Student: The target is a CdiI immunity protein domain-containing protein from Paenibacillus: MSKQDEIQFVKDLAELYVRRRNEWSCAIDQVLETEITAANNQVMSSVENFYLADRHQQKASGRWDQMVEFVRLLPNDLKGLVLQEIDRIK

The starting minibinder, 67 residues long, is: PTDEEMDELAEKVAAALEAGDLLEVHRAIKDFAAEATGDPDYDYFEDDDFLLDMFSRLVDEIERRSS

Where do they meet?

Tutor: The binder's second and third helices and the loop between them cover a mostly helical surface. Target Phe9, Leu13, Leu16, Phe70 and Leu73 form a hydrophobic patch, bordered by basic Arg19, Arg20 and Arg63 and acidic Glu69. All structures and outcomes here are computed, not measured, with each effect drawn from comparing predicted interfaces. Each variant is built on the parent, the best design so far, and replaces it only by coming out ahead.

Student: In helix 3, Asp49 grazes target Arg63, and Ser56 grazes target Gln66. What do Asp49Glu and Ser56Gly do?

Tutor: Predicted affinity is about unchanged, so neither is kept. The longer Glu49 forms a salt bridge with target Arg63, to no evident benefit, and Gly56 remains marginal.

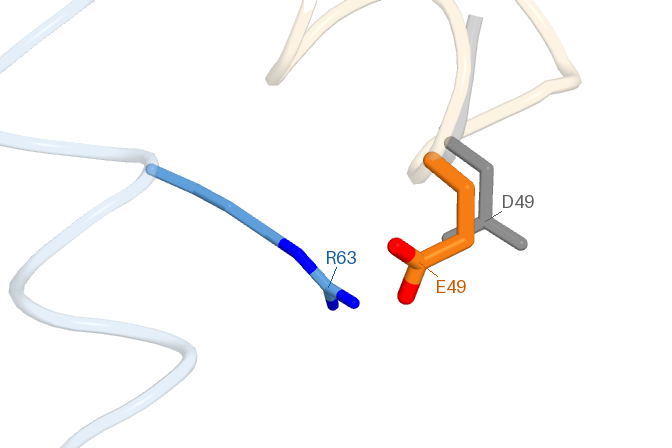
Asp49Glu beside target Arg63, with the old side chain gray, the new one orange and the target blue. Each close-up shows one of several predicted models, with close polar atoms joined by dashes; only those that persist from model to model count as bonds in the text.

Student: Loop residue Phe45 rests on target Phe9, Asp12, Leu13 and Leu16, while Glu46 and Glu63 pair with target Arg19 and Arg72. What about Phe45Ala, Glu46Asp and Glu63Lys?

Tutor: Predicted affinity decreases sharply, and the binder cannot be placed reliably. Losing the ring while disturbing both salt bridges may remove too much support.

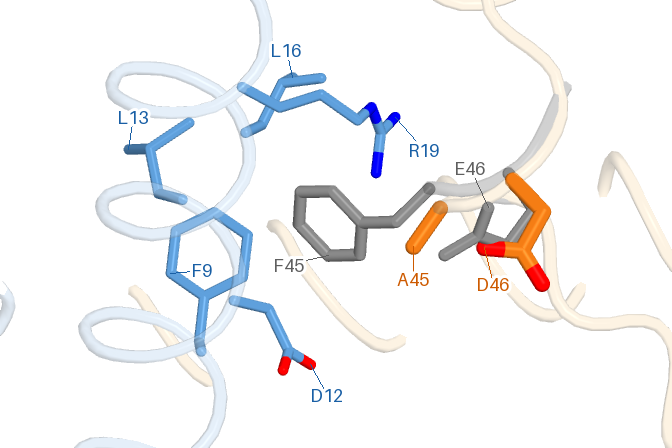
Phe45Ala and Glu46Asp on the parent's pose, near target Phe9, Leu16 and Arg19.

Student: And Phe45Tyr with Glu46Phe, at those same loop contacts?

Tutor: That variant comes out far behind in the prediction, with no dependable pose. Burying a hydroxyl could be costly, as could losing the acid beside target Arg19.

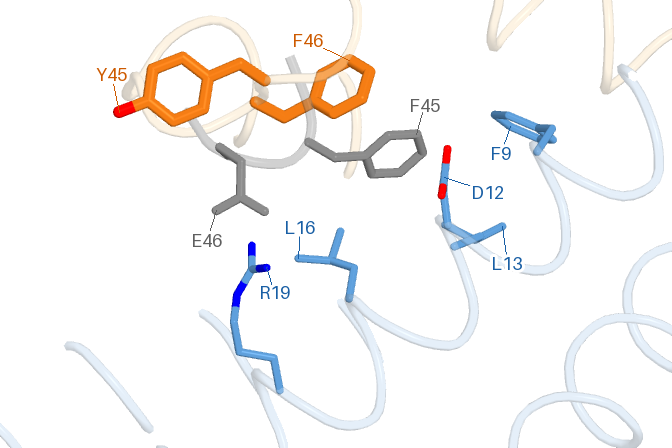
Phe45Tyr and Glu46Phe on the parent's pose, near target Phe9, Leu16 and Arg19.

Student: Leu17 in helix 1 skims target Phe70 and Leu74; Phe55 in helix 3 lies against target Leu16, Gln66 and Phe70. How do Leu17Phe and Phe55Leu fare?

Tutor: Predicted affinity decreases greatly, and docking is uncertain. A ring added at the edge probably cannot replace one taken from the centre.

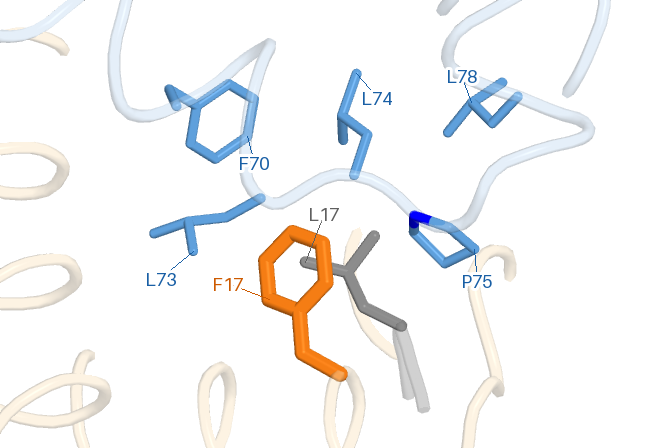
Leu17Phe near target Phe70, Leu74, Pro75 and Leu78.

Student: Leu23 meets target Asp5, Leu58 meets target Phe70, and Val59 sits against target Glu69, Phe70 and Leu73. What of Leu23His, Leu58Tyr and Val59Leu?

Tutor: They fall far behind in the prediction. No trustworthy pose emerges, but the larger side chains may crowd helix 3 against the target.

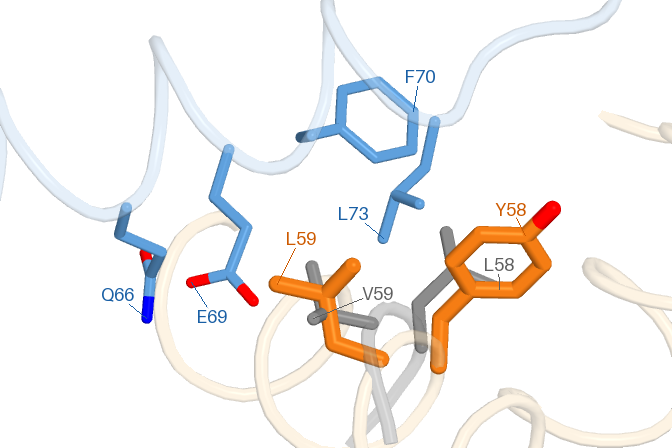
Val59Leu and Leu58Tyr on the parent's pose, near target Glu69, Phe70 and Leu73.

Student: His26 in helix 2 leans on target Phe9. Suppose His26Leu accompanies Val59Ser?

Tutor: There is a large decrease in predicted affinity, and the placement is unresolved. Both edits plausibly reduce packing on the target's aromatic rings.

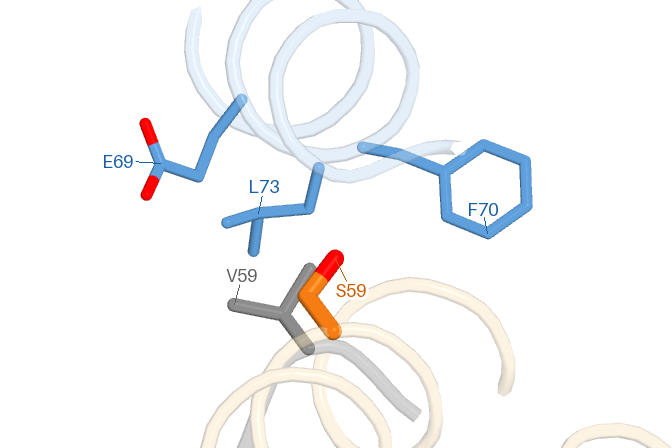
Val59Ser beside target Glu69, Phe70 and Leu73.

Student: Leu22 in helix 2 contacts target Glu6 and Leu78. What about Leu22Val, with Glu46Tyr by target Arg19 and Ser56Tyr by target Gln66?

Tutor: This variant comes out behind in the prediction, without a reliable pose. Shorter reach at 22 or the lost salt bridge could contribute.

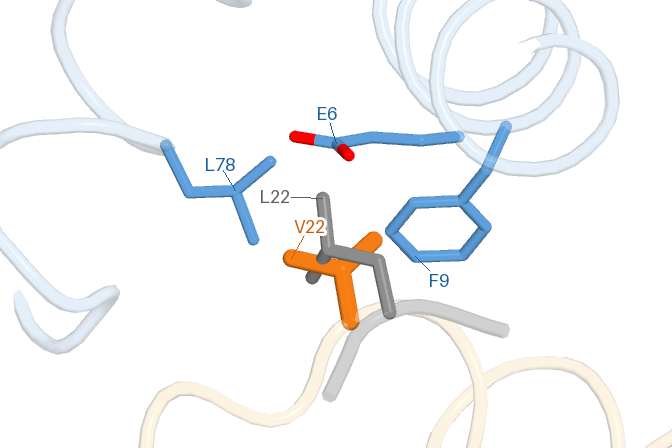
Leu22Val beside target Glu6, Phe9 and Leu78.

Student: Returning to the residues on target Phe9 and Phe70, what do His26Trp and Val59Lys do?

Tutor: Predicted affinity decreases steeply. The contacts are uncertain, though a bulky ring and a long, charged chain may both be hard to accommodate.

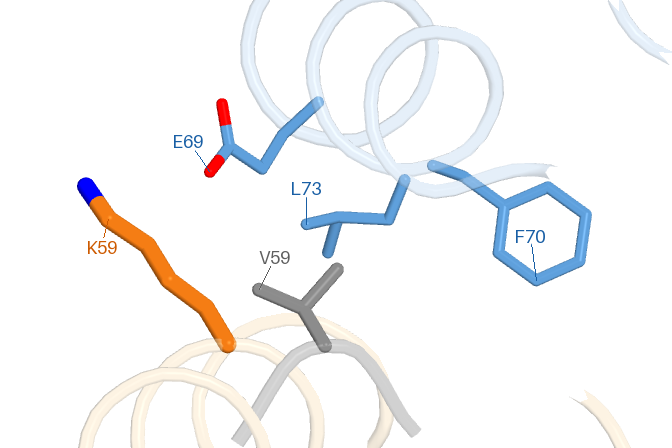
Val59Lys beside target Glu69, Phe70 and Leu73.

Student: Glu63, a helical turn from Val59, pairs with target Arg72 but also lies near target Glu69. What about Val59Arg and Glu63Gln?

Tutor: The prediction puts them far behind, with no settled pose. Arginine may be too large for position 59, and glutamine gives up the salt bridge.

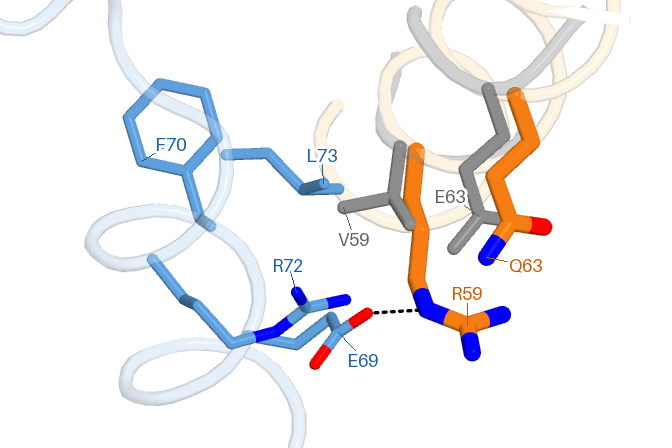
Val59Arg and Glu63Gln near target Glu69, Phe70, Arg72 and Leu73.

Student: Asp48 in helix 3 forms salt bridges with target Arg19, Arg20 and Arg63. What if Asp48Gln joins Phe45Glu on the hydrophobic patch?

Tutor: Predicted affinity decreases heavily, leaving the binder's position unclear. The pair probably removes charge where it is useful and adds it where burial is costly.

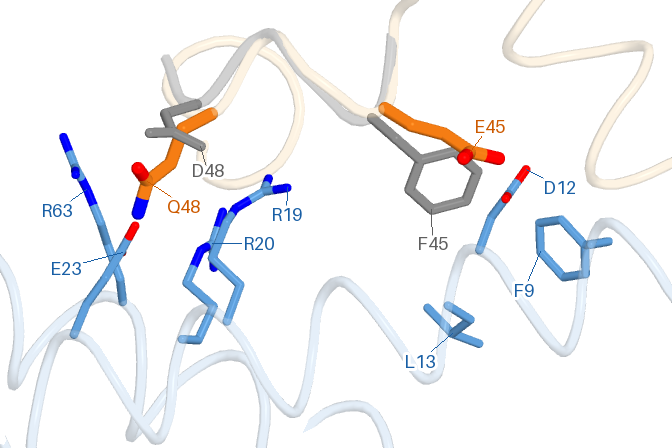
Asp48Gln and Phe45Glu on the parent's pose, near target Phe9, Arg19, Arg20 and Arg63.

Student: Phe55 and Val59 share target Phe70. How about Phe55Leu with Val59Ala?

Tutor: They come out far behind in the prediction. No pose is dependable, but shrinking both likely leaves that ring poorly covered.

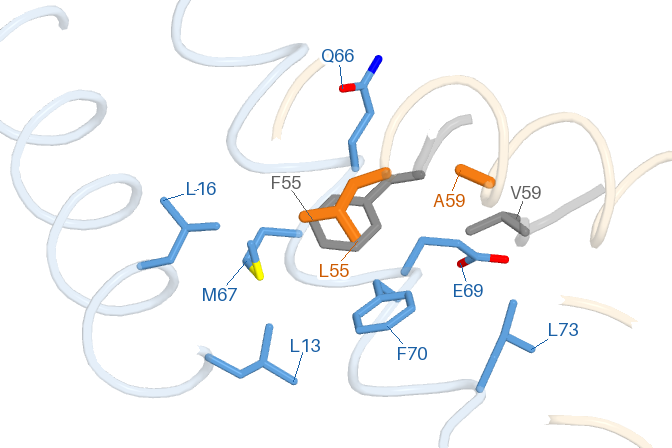
Phe55Leu and Val59Ala near target Leu16, Met67, Phe70 and Leu73.

Student: Ala15 in helix 1 has no lasting target contact. And Ala15Glu with Val59Thr?

Tutor: Predicted affinity decreases, and the docking is doubtful. Threonine keeps valine's shape but may bury an unpartnered hydroxyl; an indirect effect of Glu15 is also possible.

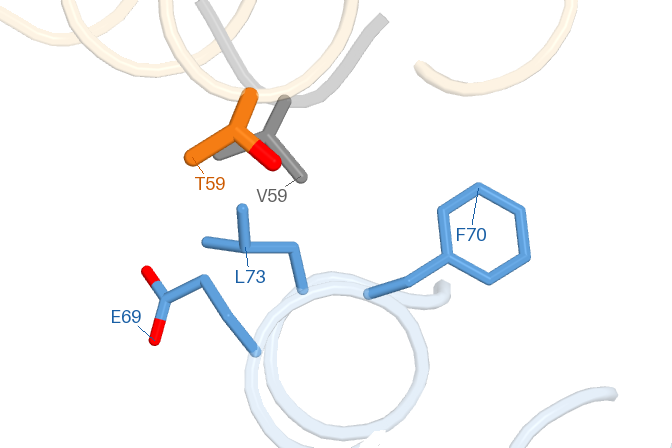
Val59Thr beside target Glu69, Phe70 and Leu73.

Student: His26, Glu46 and Leu51 contact target Phe9, Arg19 and Leu16, respectively. What follows from His26Phe, Glu46Tyr and Leu51Trp?

Tutor: The variant lands behind in the prediction, with no clear placement. Extra aromatic bulk may fit poorly, and the loop loses an acid.

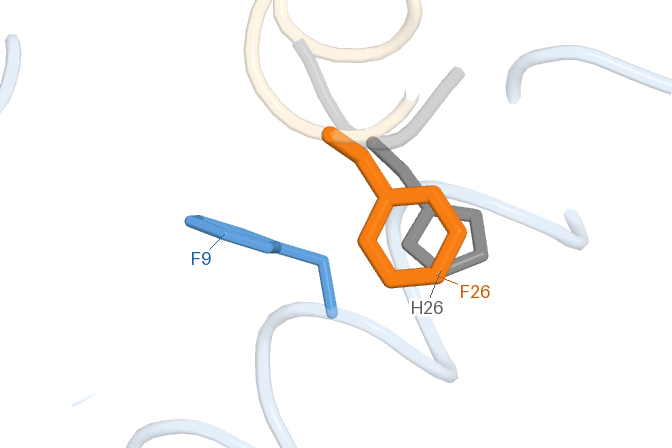
His26Phe beside target Phe9.

Student: Ser56 brushes target Gln66, Val59 meets target Glu69, Phe70 and Leu73, and Ser66, near the binder's end, has no steady partner. What about Ser56Gly, Val59Asn and Ser66Gln?

Tutor: Predicted affinity increases greatly, and all three edits enter the new parent. Asn59 keeps valine's contacts and adds a hydrogen bond to the backbone of target Gln66. Binder Ile62 now reaches target Phe70, while binder Gly56 and Gln66 make only faint contact. Asparagine may have the right length both to pack and to satisfy its polar group, though no edit is isolated.

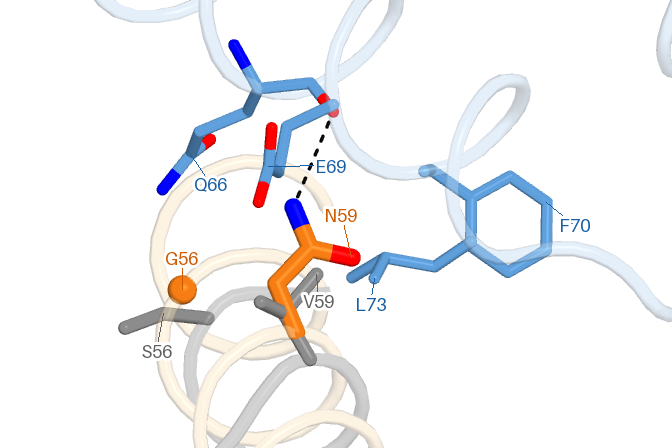
Val59Asn and Ser56Gly near target Gln66, Glu69, Phe70 and Leu73.

Student: In this parent, Leu22 rests on target Leu78 and Asn59 makes that hydrogen bond. What do Leu22Pro and Asn59Ser do?

Tutor: They finish far behind in the prediction, without a credible pose. Proline may distort helix 2, and serine is probably too short to replace asparagine.

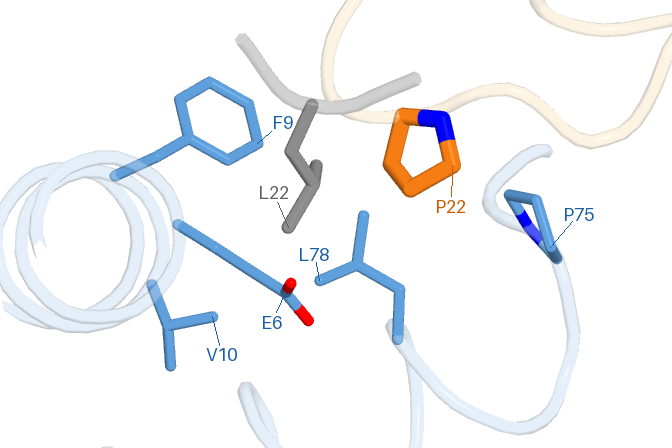
Leu22Pro near target Glu6, Phe9 and Leu78.

Student: Leu52 in helix 3 lies against target Arg63 and Gln66, and binder Glu63 sits near target Glu69. How do Leu52Asp and Glu63Arg fare?

Tutor: This variant comes out ahead in the prediction and becomes the parent. Asp52 gains a salt bridge with target Arg63 and keeps the backbone hydrogen bond to target Gln66. Binder Arg63 pairs with target Glu69 and lies along target Leu73. Both edits complement nearby charge, so either could explain the gain.

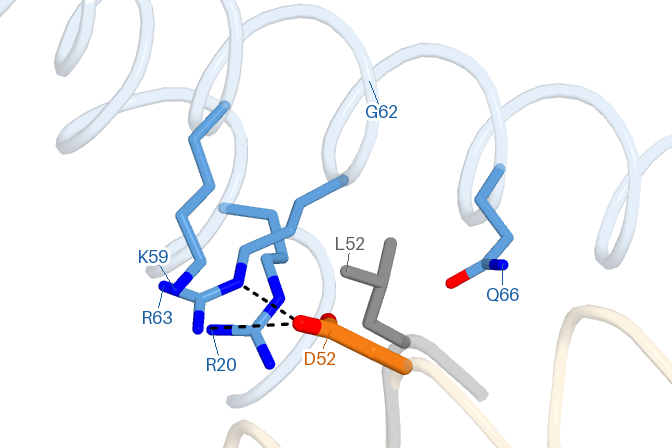
Leu52Asp near target Arg20, Lys59, Arg63 and Gln66.

Student: Leu22 now touches target Glu6, Phe9 and Leu78, Leu51 covers target Leu16, and Asn59 retains its bond. What about Leu22Phe, Leu51Asp and Asn59Val?

Tutor: Predicted affinity decreases sharply. Phe22 misses target Phe9, Asp51 only grazes target Leu16, and Val59 packs without the hydrogen bond. A new salt bridge from Asp52 to target Arg20 apparently cannot compensate.

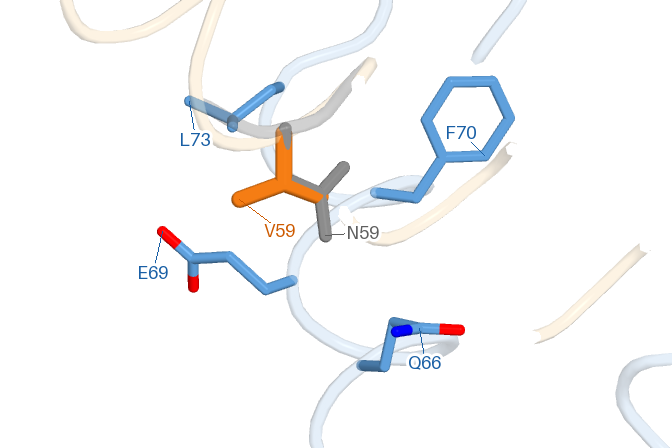
Asn59Val beside target Gln66, Glu69, Phe70 and Leu73.

Student: Leu23 contacts target Ser2, Asp5 and Glu6, Phe45 covers its patch, and binder Gln66 now hydrogen-bonds to the backbone of target Leu73. And Leu23Ala, Phe45Leu and Gln66Asn?

Tutor: The prediction is roughly level, so the parent stays. Ala23 retains only target Ser2, Leu45 keeps target Asp12 and the backbone bond to target Arg19, and Asn66 loses the hydrogen bond. His26 shifts from target Phe9 to Asp5. These thinner contacts do not explain the tie.

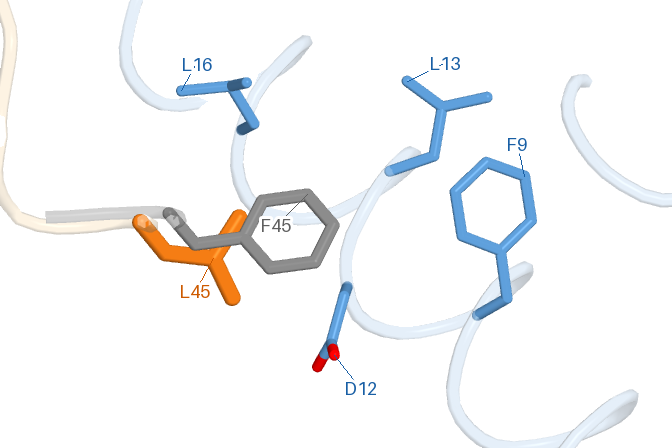
Phe45Leu beside target Phe9, Asp12, Leu13 and Leu16.

Student: Phe55 nestles among target Leu16, Gln66, Met67 and Phe70, and binder Arg63 pairs with target Glu69. What do Phe55Ala and Arg63Asn do?

Tutor: Predicted affinity decreases greatly, and no reliable pose remains. The likely costs are a central cavity and a lost salt bridge.

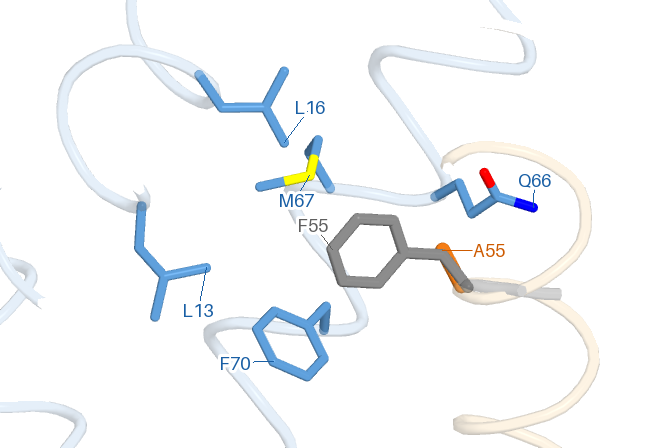
Phe55Ala on the parent's pose, near target Leu16, Gln66, Met67 and Phe70.

Student: Which design is best overall?

Tutor: The one carrying Leu52Asp, Ser56Gly, Val59Asn, Glu63Arg and Ser66Gln, far ahead of the start in the prediction: PTDEEMDELAEKVAAALEAGDLLEVHRAIKDFAAEATGDPDYDYFEDDDFLDDMFGRLNDEIRRRQS

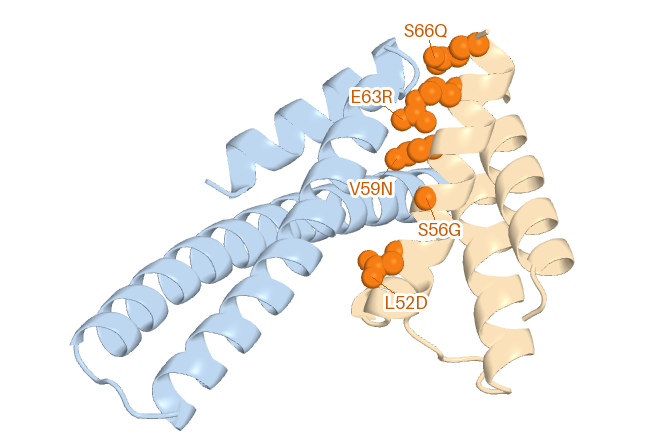
The final complex, with the target pale blue, the binder pale orange and side chains that differ from the start as orange spheres.

Student: So what does this target want from a binder?

Tutor: The predictions favor a hydrophobic centre, with binder Leu51, Phe55, Leu58 and Ile62 over target Leu16, Phe70 and Leu73, and binder Leu22, Val25, His26 and Phe45 around target Phe9. At 59 they favor asparagine, which packs and bonds to the target backbone. Around the edge they favor complementary charge: acids at 48, 49 and 52 facing the target's arginines, and arginine at 63 facing target Glu69.

Variants that shrink Phe55, put charge at 45, 51 or 59, or replace Leu22 or Glu46 all fall behind in the prediction, while leucine at 45 appears tolerated. Because the edits come in groups, these preferences for individual positions remain inferences.